Researcher: This site on a kinase from Sporocytophaga mixes greasy helical side chains with lysines, acids and an asparagine. A binder has to cover the former without stranding the latter.

The target sequence is MVIIVSGLPGSGKSFFAEKLSKLIKAKYLSSDIIRKELISNPTYSKEEKEAVYEEMKIRLNSLLSEKTDVILDATFFKDELRKSFCKECAQHKTNCKIIIISASEEDIKHRVSSQRAFSDADYSVYLKMKEQFELPETEFLELDSSKTDINLMLFKAVEYIK

Our starting point is an 85-residue minibinder: GLSPEEIEAANRREQEQAEANVKSNERLQALIREKMQAILASGDTSGAARKEYGDLEMLLGSLPAELPFLKARLREARRKVGLPQ

Structure prediction before any mutation:
């Protein structure tokens, strides 16, 4: 099984995705980790983003050949991109599930502003990405990190992926 | 100013959320402990089994410590809506 964990910066996506991967014994693929491995001075250009997602897809295909459960942690703000990853899963006869992590604008603003030393994202980038974020046309689970504690989010995710 | 009706509705939503939070903590603890016991019962001592057990142990480690705080919030939320402790 493959689970796409999608969400904007500051949503709590990676914290959730990493814990879920440990709970269900899944391999954890993070676009942020892959970027750091491939690129010494990230610019977050379109070409850089495409290279990161292409590497993630290569790693996913290797894991799918081994029949390993996988969690994909990235913004995935375009539905076409999520669909392309689900197509890889279908080619290996593997189920693909989508979980979207959201948060209130006020929580996002606070979290992004407080992470200046760690994150390249800021509030203006968040607003642009929010405007561009596309909801899936297919079934998905949405979890609001502003309204739901992490343990309830994890429990709902486990019930959803059964 | 909220109206009495708005205050009651907010208190009820808070109480329902507090119930869900306690239940999810308890259910998640049970799920993790079940997985850990299954590993022990299998007798599997491989590196993969040890890693899985360690990951589960780390996830479990925070849940029992959080539960008393969640239960305290539930007791207060129940008081506000007239439910038993």
């Amino acid at each position: 099984m493959v689970i796409i964990v999608s969400g904007l910066p500051g949503s709590g996506k990676s914290f959730f995705a990493e814990k879920l991967s440990k709970l269900i014994k899944a391999k954890y693929l993070s676009s942020d980790i892959i970027r750091k491995e491939l690129i010494s001075n990230p610019t977050y250009s379109k070409e850089e983003k495409e290279a990161v997602y292409e590497e993630m897809k290569i790693r996913l295909n290797s894991l799918l050949s081994e029949k390993t459960d996988v969690i994909l942690d990235a913004t995935f703000f375009k539905d076409e991109l999520r669909k392309s990853f689900c197509k890889e899963c279908a080619q290996h006869k593997t189920n693909c599930k989508i979980i979207i992590i959201s948060a209130s604008e006020e929580d996002i603003k606070h979290r992004v502003s407080s992470q200046r030393a760690f994150s390249d994202a800021d509030y203006s980038v968040y607003l642009k990405m929010k405007e561009q974020f596309e909801l899936p046309e297919t079934e998905f689970l949405e979890l609001d990190s502003s309204k739901t504690d992490i343990n309830l989010m994890l429990f709902k995710a486990v019930e959803y992926i059964k | 100013g909220l109206s009495p009706e708005e205050i009651e509705a907010a208190n009820r939503r808070e109480q329902e959320q507090a119930e869900a939070n306690v239940k999810s903590n308890e259910r998640l603890q049970a799920l993790i402990r079940e997985k850990m016991q299954a590993i022990l019962a299998s007798g599997d001592t491989s590196g993969a089994a040890r890693k899985e057990y360690g990951d589960l142990e780390m996830l479990l480690g925070s849940l029992p410590a959080e539960l008393p705080f969640l239960k305290a919030r539930l007791r207060e939320a129940r008081r506000k809506v007239g439910l038993p402790q």

Modeller: All structures and effects we discuss are computed, not measured in an experiment. Binder helix 1 sets L28, L31 and I32 against the hydrophobic patch around target L23 and V158, while R27 lies on target F155. Helix 2 reaches target K19, K22, L23, K25 and N151.

Researcher: Each variant mutates the running best, initially this design. What does D55E+L59F do?

Modeller: Predicted affinity falls sharply. On helix 2, D55 rests against target K22, and L59 against target K19, K22 and L23. The variant has no reliable placement. The larger side chains may crowd this spot, but their effects can't be separated.

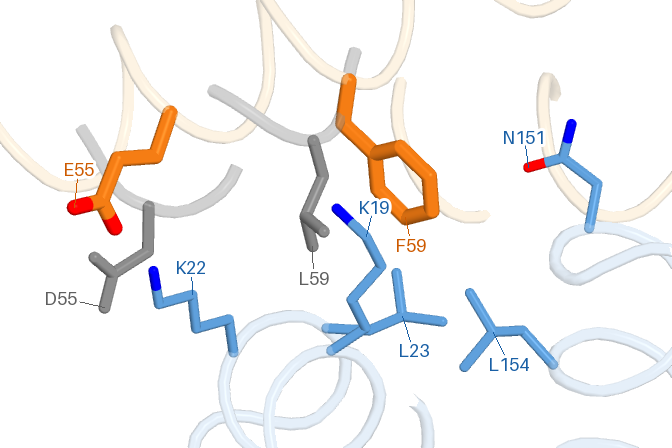
D55E+L59F near target K19, K22, L23, N151 and L154, with old side chains gray, new ones orange and target residues blue. In every panel, a dashed line is a polar contact in that particular model; some don't hold up in repeat predictions, and the text doesn't count them.

Researcher: And E66Q, also on helix 2?

Modeller: It is predicted to impair binding. E66 hydrogen-bonds to target N151, and with glutamine the binder's position becomes uncertain. The two are similar in size, which suggests that the carboxylate matters, perhaps as the stronger hydrogen-bond acceptor.

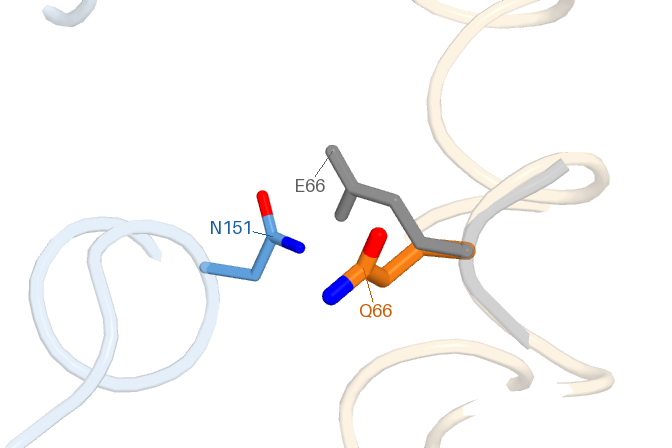
E66Q, overlaid on the earlier design's pose, beside target N151.

Researcher: What about L70Y, a turn further along?

Modeller: Computed binding goes up, and this becomes the running best. The leucine makes no lasting contact, whereas tyrosine leans on target loop residue D149 and hydrogen-bonds to it. Its longer reach and hydroxyl plausibly suit that acid.

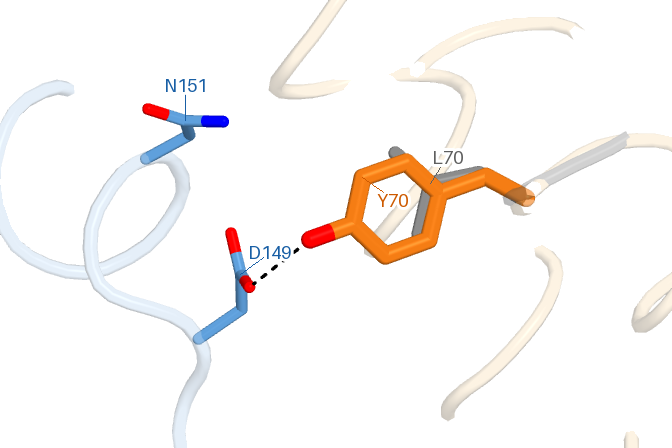
L70Y with target D149 and N151.

Researcher: How does K23H+P64I fare?

Modeller: It is predicted to bind better, so both mutations stay. Neither position steadily touches the target, before or after. Elsewhere, binder N21 meets target D149, and binder L59 loses target K19. Removing a proline might regularize helix 2, but the contacts don't explain the gain.

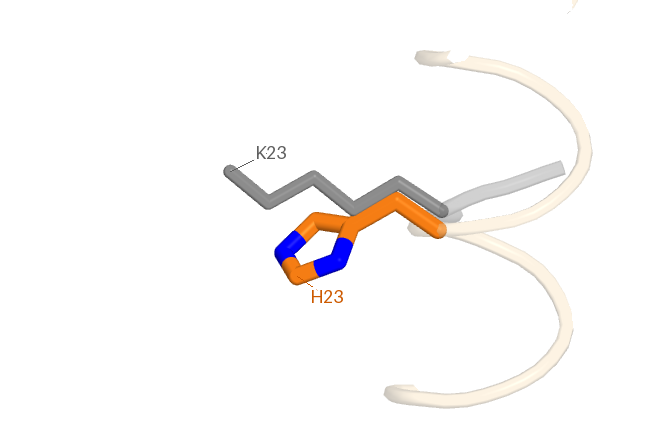
K23H, with no target residue near enough to draw.

Researcher: What happens with R27K+F69E?

Modeller: Predicted affinity rises, and the pair carries forward. On helix 1, lysine lies against target F155 as arginine does; both have a carbon chain suited to covering a ring. Position 69 on helix 2 stays clear of the interface. Binder S24 gains a hydrogen bond to the backbone of target L152, which may help, though neither mutation can be credited alone.

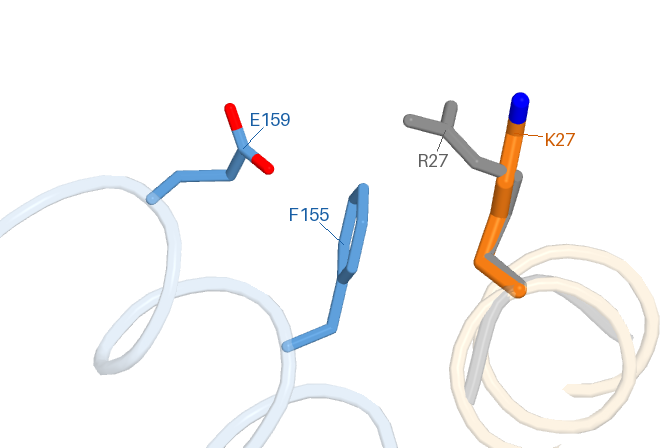
R27K with target F155 and E159.

Researcher: And K27M+L56K?

Modeller: That is computed to be strongly unfavorable. K27 covers target F155, and L56 on helix 2 just grazes target K22 and L23. No dependable pose emerges for the variant. A new positive charge near the target's lysines could be repelled, although the methionine may contribute too.

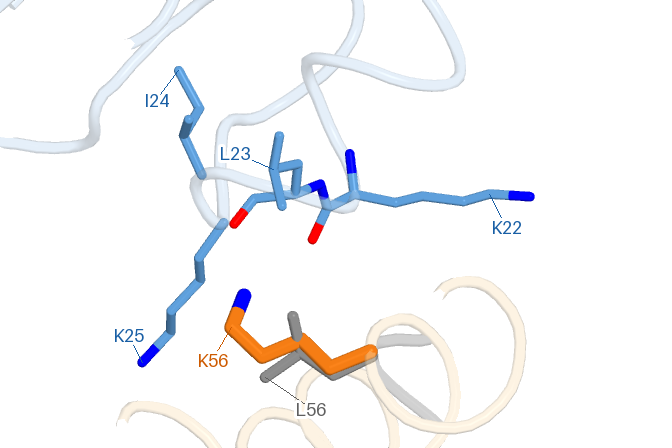
L56K, overlaid on the earlier design's pose, near target K22, L23, I24 and K25.

Researcher: What does E66Y do?

Modeller: Computed binding goes down steeply. Tyrosine gives up the hydrogen bond to target N151 and finds no steady partner. Binder H23 reaches target F155, but binder N21 leaves target D149 and binder S24 loses its backbone hydrogen bond. As with glutamine, a neutral polar group seems a poor substitute for this carboxylate.

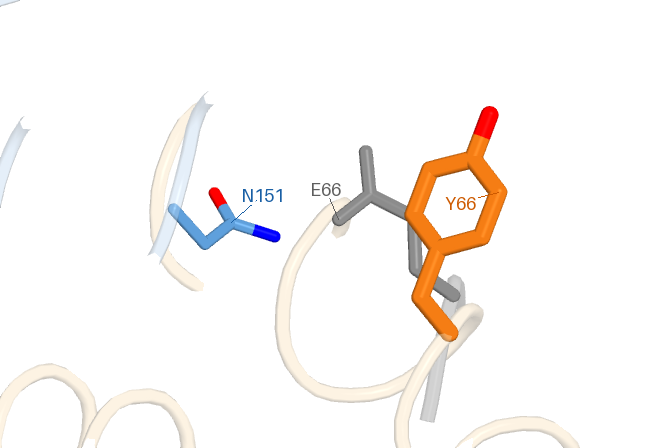
E66Y beside target N151.

Researcher: How about S24M+L56A?

Modeller: The variant is predicted to bind much worse. S24 on helix 1 nestles against target L152 and F155 and hydrogen-bonds to the L152 backbone, while L56 skims target K22 and L23. Afterwards the complex can't be placed with confidence. Methionine lacks the hydroxyl and alanine offers little nonpolar surface, so either could be responsible.

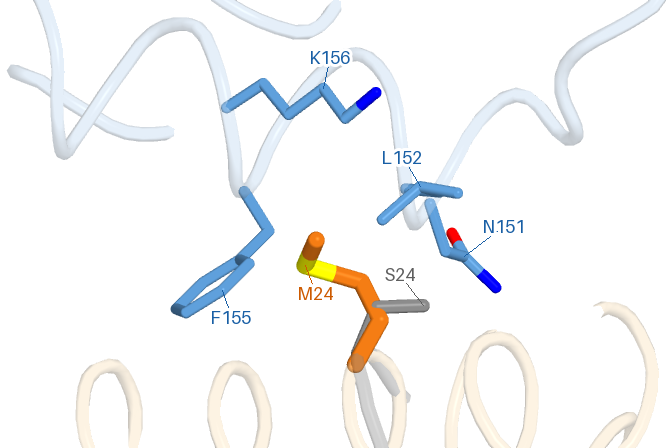
S24M, overlaid on the earlier design's pose, near target N151, L152, F155 and K156.

Researcher: What comes of N25L+E52D?

Modeller: It is predicted to improve binding and becomes the running best. Binder N25 on helix 1 only brushes target N151, but leucine sits against both N151 and L152. On helix 2, the shorter D52 keeps the salt bridge to target K25. Binder L28 and L56 gain contact with target L23, and binder N21 moves from target D149 to L152, while binder S24 lets go of L152. Better hydrophobic coverage is a likely reason, though the mutations are never tested apart.

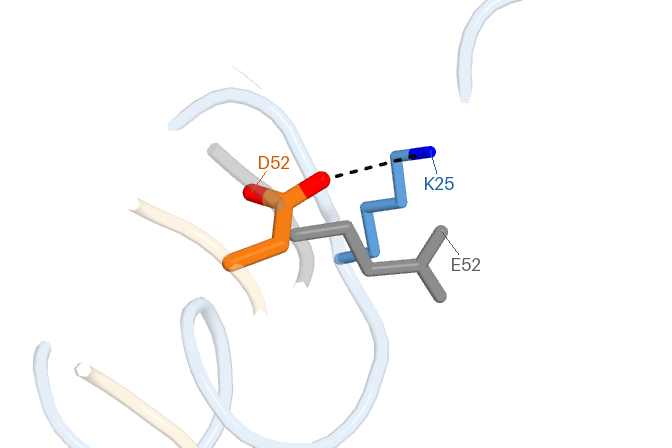
E52D with target K25.

Researcher: And L28I+L56M?

Modeller: Predicted affinity falls a long way, and the binder docks differently. L28 on helix 1 spans target L23, N151 and F155, whereas isoleucine touches L152 and F155. Binder residue 56 leaves target L23 for F155 and E159. Both mutations keep the side chains nonpolar, so shape probably matters here too.

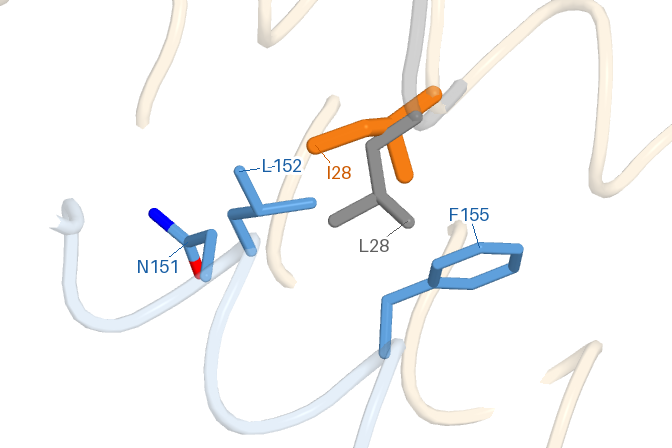
L28I, with the old binder overlaid on the new pose, near target N151, L152 and F155.

Researcher: What about L25R+L59K?

Modeller: The pair is computed to be highly unfavorable, and the binder relocates. Binder residue 25 trades target N151 and L152 for a salt bridge with target E55. Residue 59, back in touch with target K19 as well as K22 and L23 in the running best, now meets target L38 and hydrogen-bonds to the backbone of target E37. Positive charges seem ill suited to a patch of leucines and lysines.

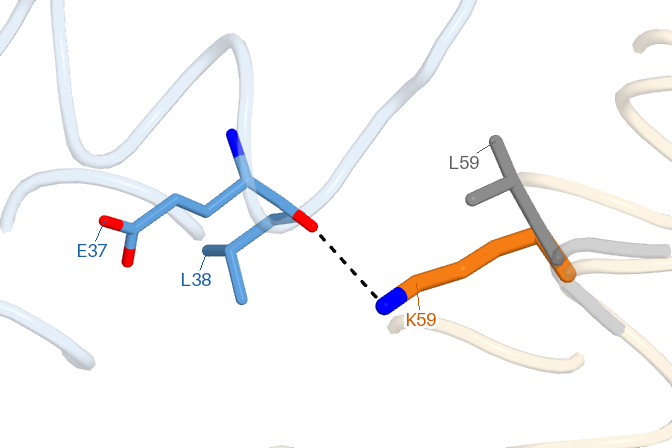
L59K, with the old binder overlaid on the new pose, near target E37 and L38.

Researcher: How does K27L+L63Y turn out?

Modeller: Computed binding goes down markedly. Residue 27 still touches target F155, and residue 63 on helix 2 still touches target N151, but the pose slips. Binder N21 and L25 lose target L152, and binder S24 loses target F155. In exchange, N21, S24 and L28 reach target D149, L152 and L154, respectively. The bulky tyrosine may nudge the binder aside, but the contacts don't settle the cause.

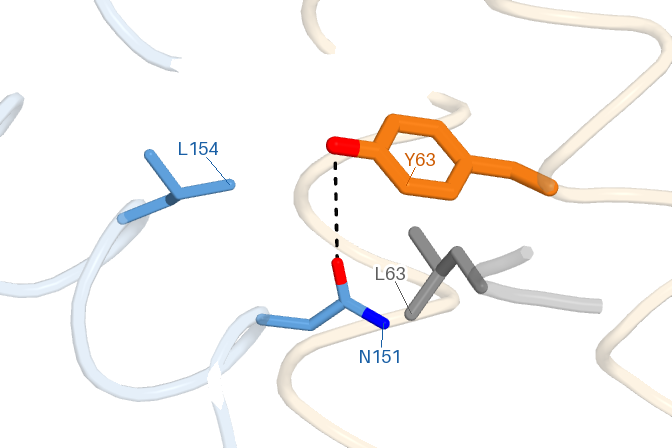
L63Y with target N151 and L154.

Researcher: And L25Y+L56W?

Modeller: It is predicted to impair binding severely, with a different docking arrangement. Tyrosine hydrogen-bonds to target N151 in place of leucine's contacts with N151 and L152. Tryptophan abandons target L23 for F155, V158, E159 and K162. The rings may be too large for the original fit, and their new contacts apparently don't compensate.

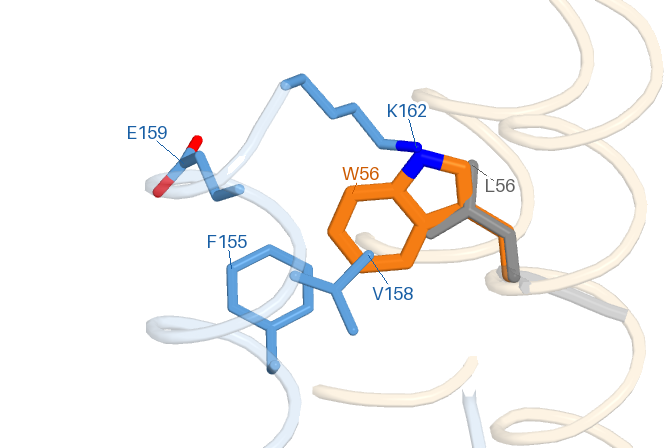
L56W, with the old binder overlaid on the new pose, near target F155, V158, E159 and K162.

Researcher: What does S24Q+Y70H do?

Modeller: Predicted affinity is essentially unchanged, so the running best stands. Glutamine keeps serine's contact with target F155 and adds a hydrogen bond to target K156. Histidine preserves tyrosine's hydrogen bond to target D149 but loses its contact with target L152. Binder R73 also forms a salt bridge with D149. The gains and the loss may cancel.

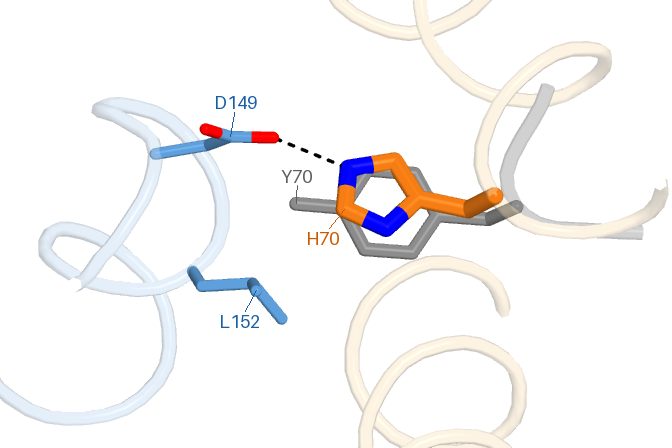
Y70H with target D149 and L152.

Researcher: How about L56V+L63E?

Modeller: This variant is predicted to bind far worse and has no trustworthy pose. L56 normally meets target L23, and L63 target N151. Valine may fall short, and glutamate may bring a charge into a poorly solvated spot; either could account for the loss.

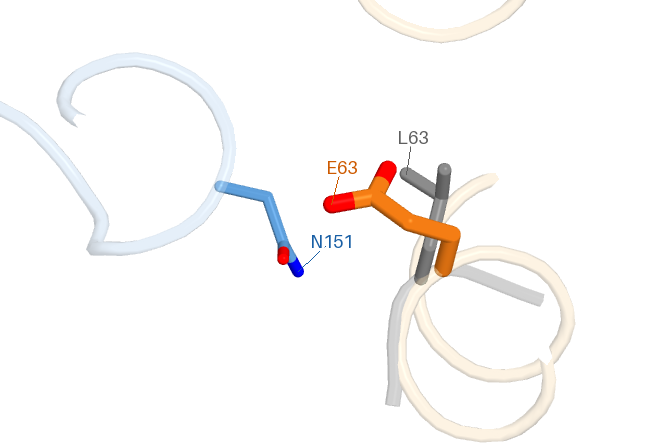
L63E, overlaid on the earlier design's pose, beside target N151.

Researcher: Which design is best overall?

Modeller: The one carrying K23H+N25L+R27K+E52D+P64I+F69E+L70Y. Its modelled interface is confident, and it is predicted to bind far better than the start.

Its sequence is GLSPEEIEAANRREQEQAEANVHSLEKLQALIREKMQAILASGDTSGAARKDYGDLEMLLGSLIAELPEYKARLREARRKVGLPQ

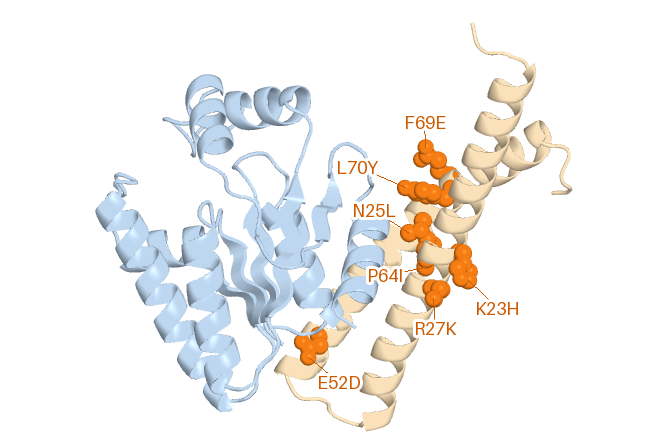
The final complex, with the target pale blue, the binder pale orange and side chains that differ from the start as orange spheres.

Researcher: So what does this target want from a binder?

Modeller: The predictions favor aliphatic side chains at the center: binder L28, I32, L56 and L59 around target L23, binder L31 on target V158, and binder L25 and L63 against target N151, with L25 also covering L152. Binder S24 and K27 lie on target F155.

Around that core, they favor an acid at binder position 52 for target K25, and D55 beside target K22. Binder S62 and E66 hydrogen-bond to target N151, and glutamate is preferred to glutamine or tyrosine at 66 despite the nearby negative charge of target D149. Position 70 suits a ring that can hydrogen-bond to D149: tyrosine, or possibly histidine.

They argue against giving the core leucines charges, aromatic bulk or a different shape, though that evidence comes from paired mutations and doesn't fix the cost of any single one.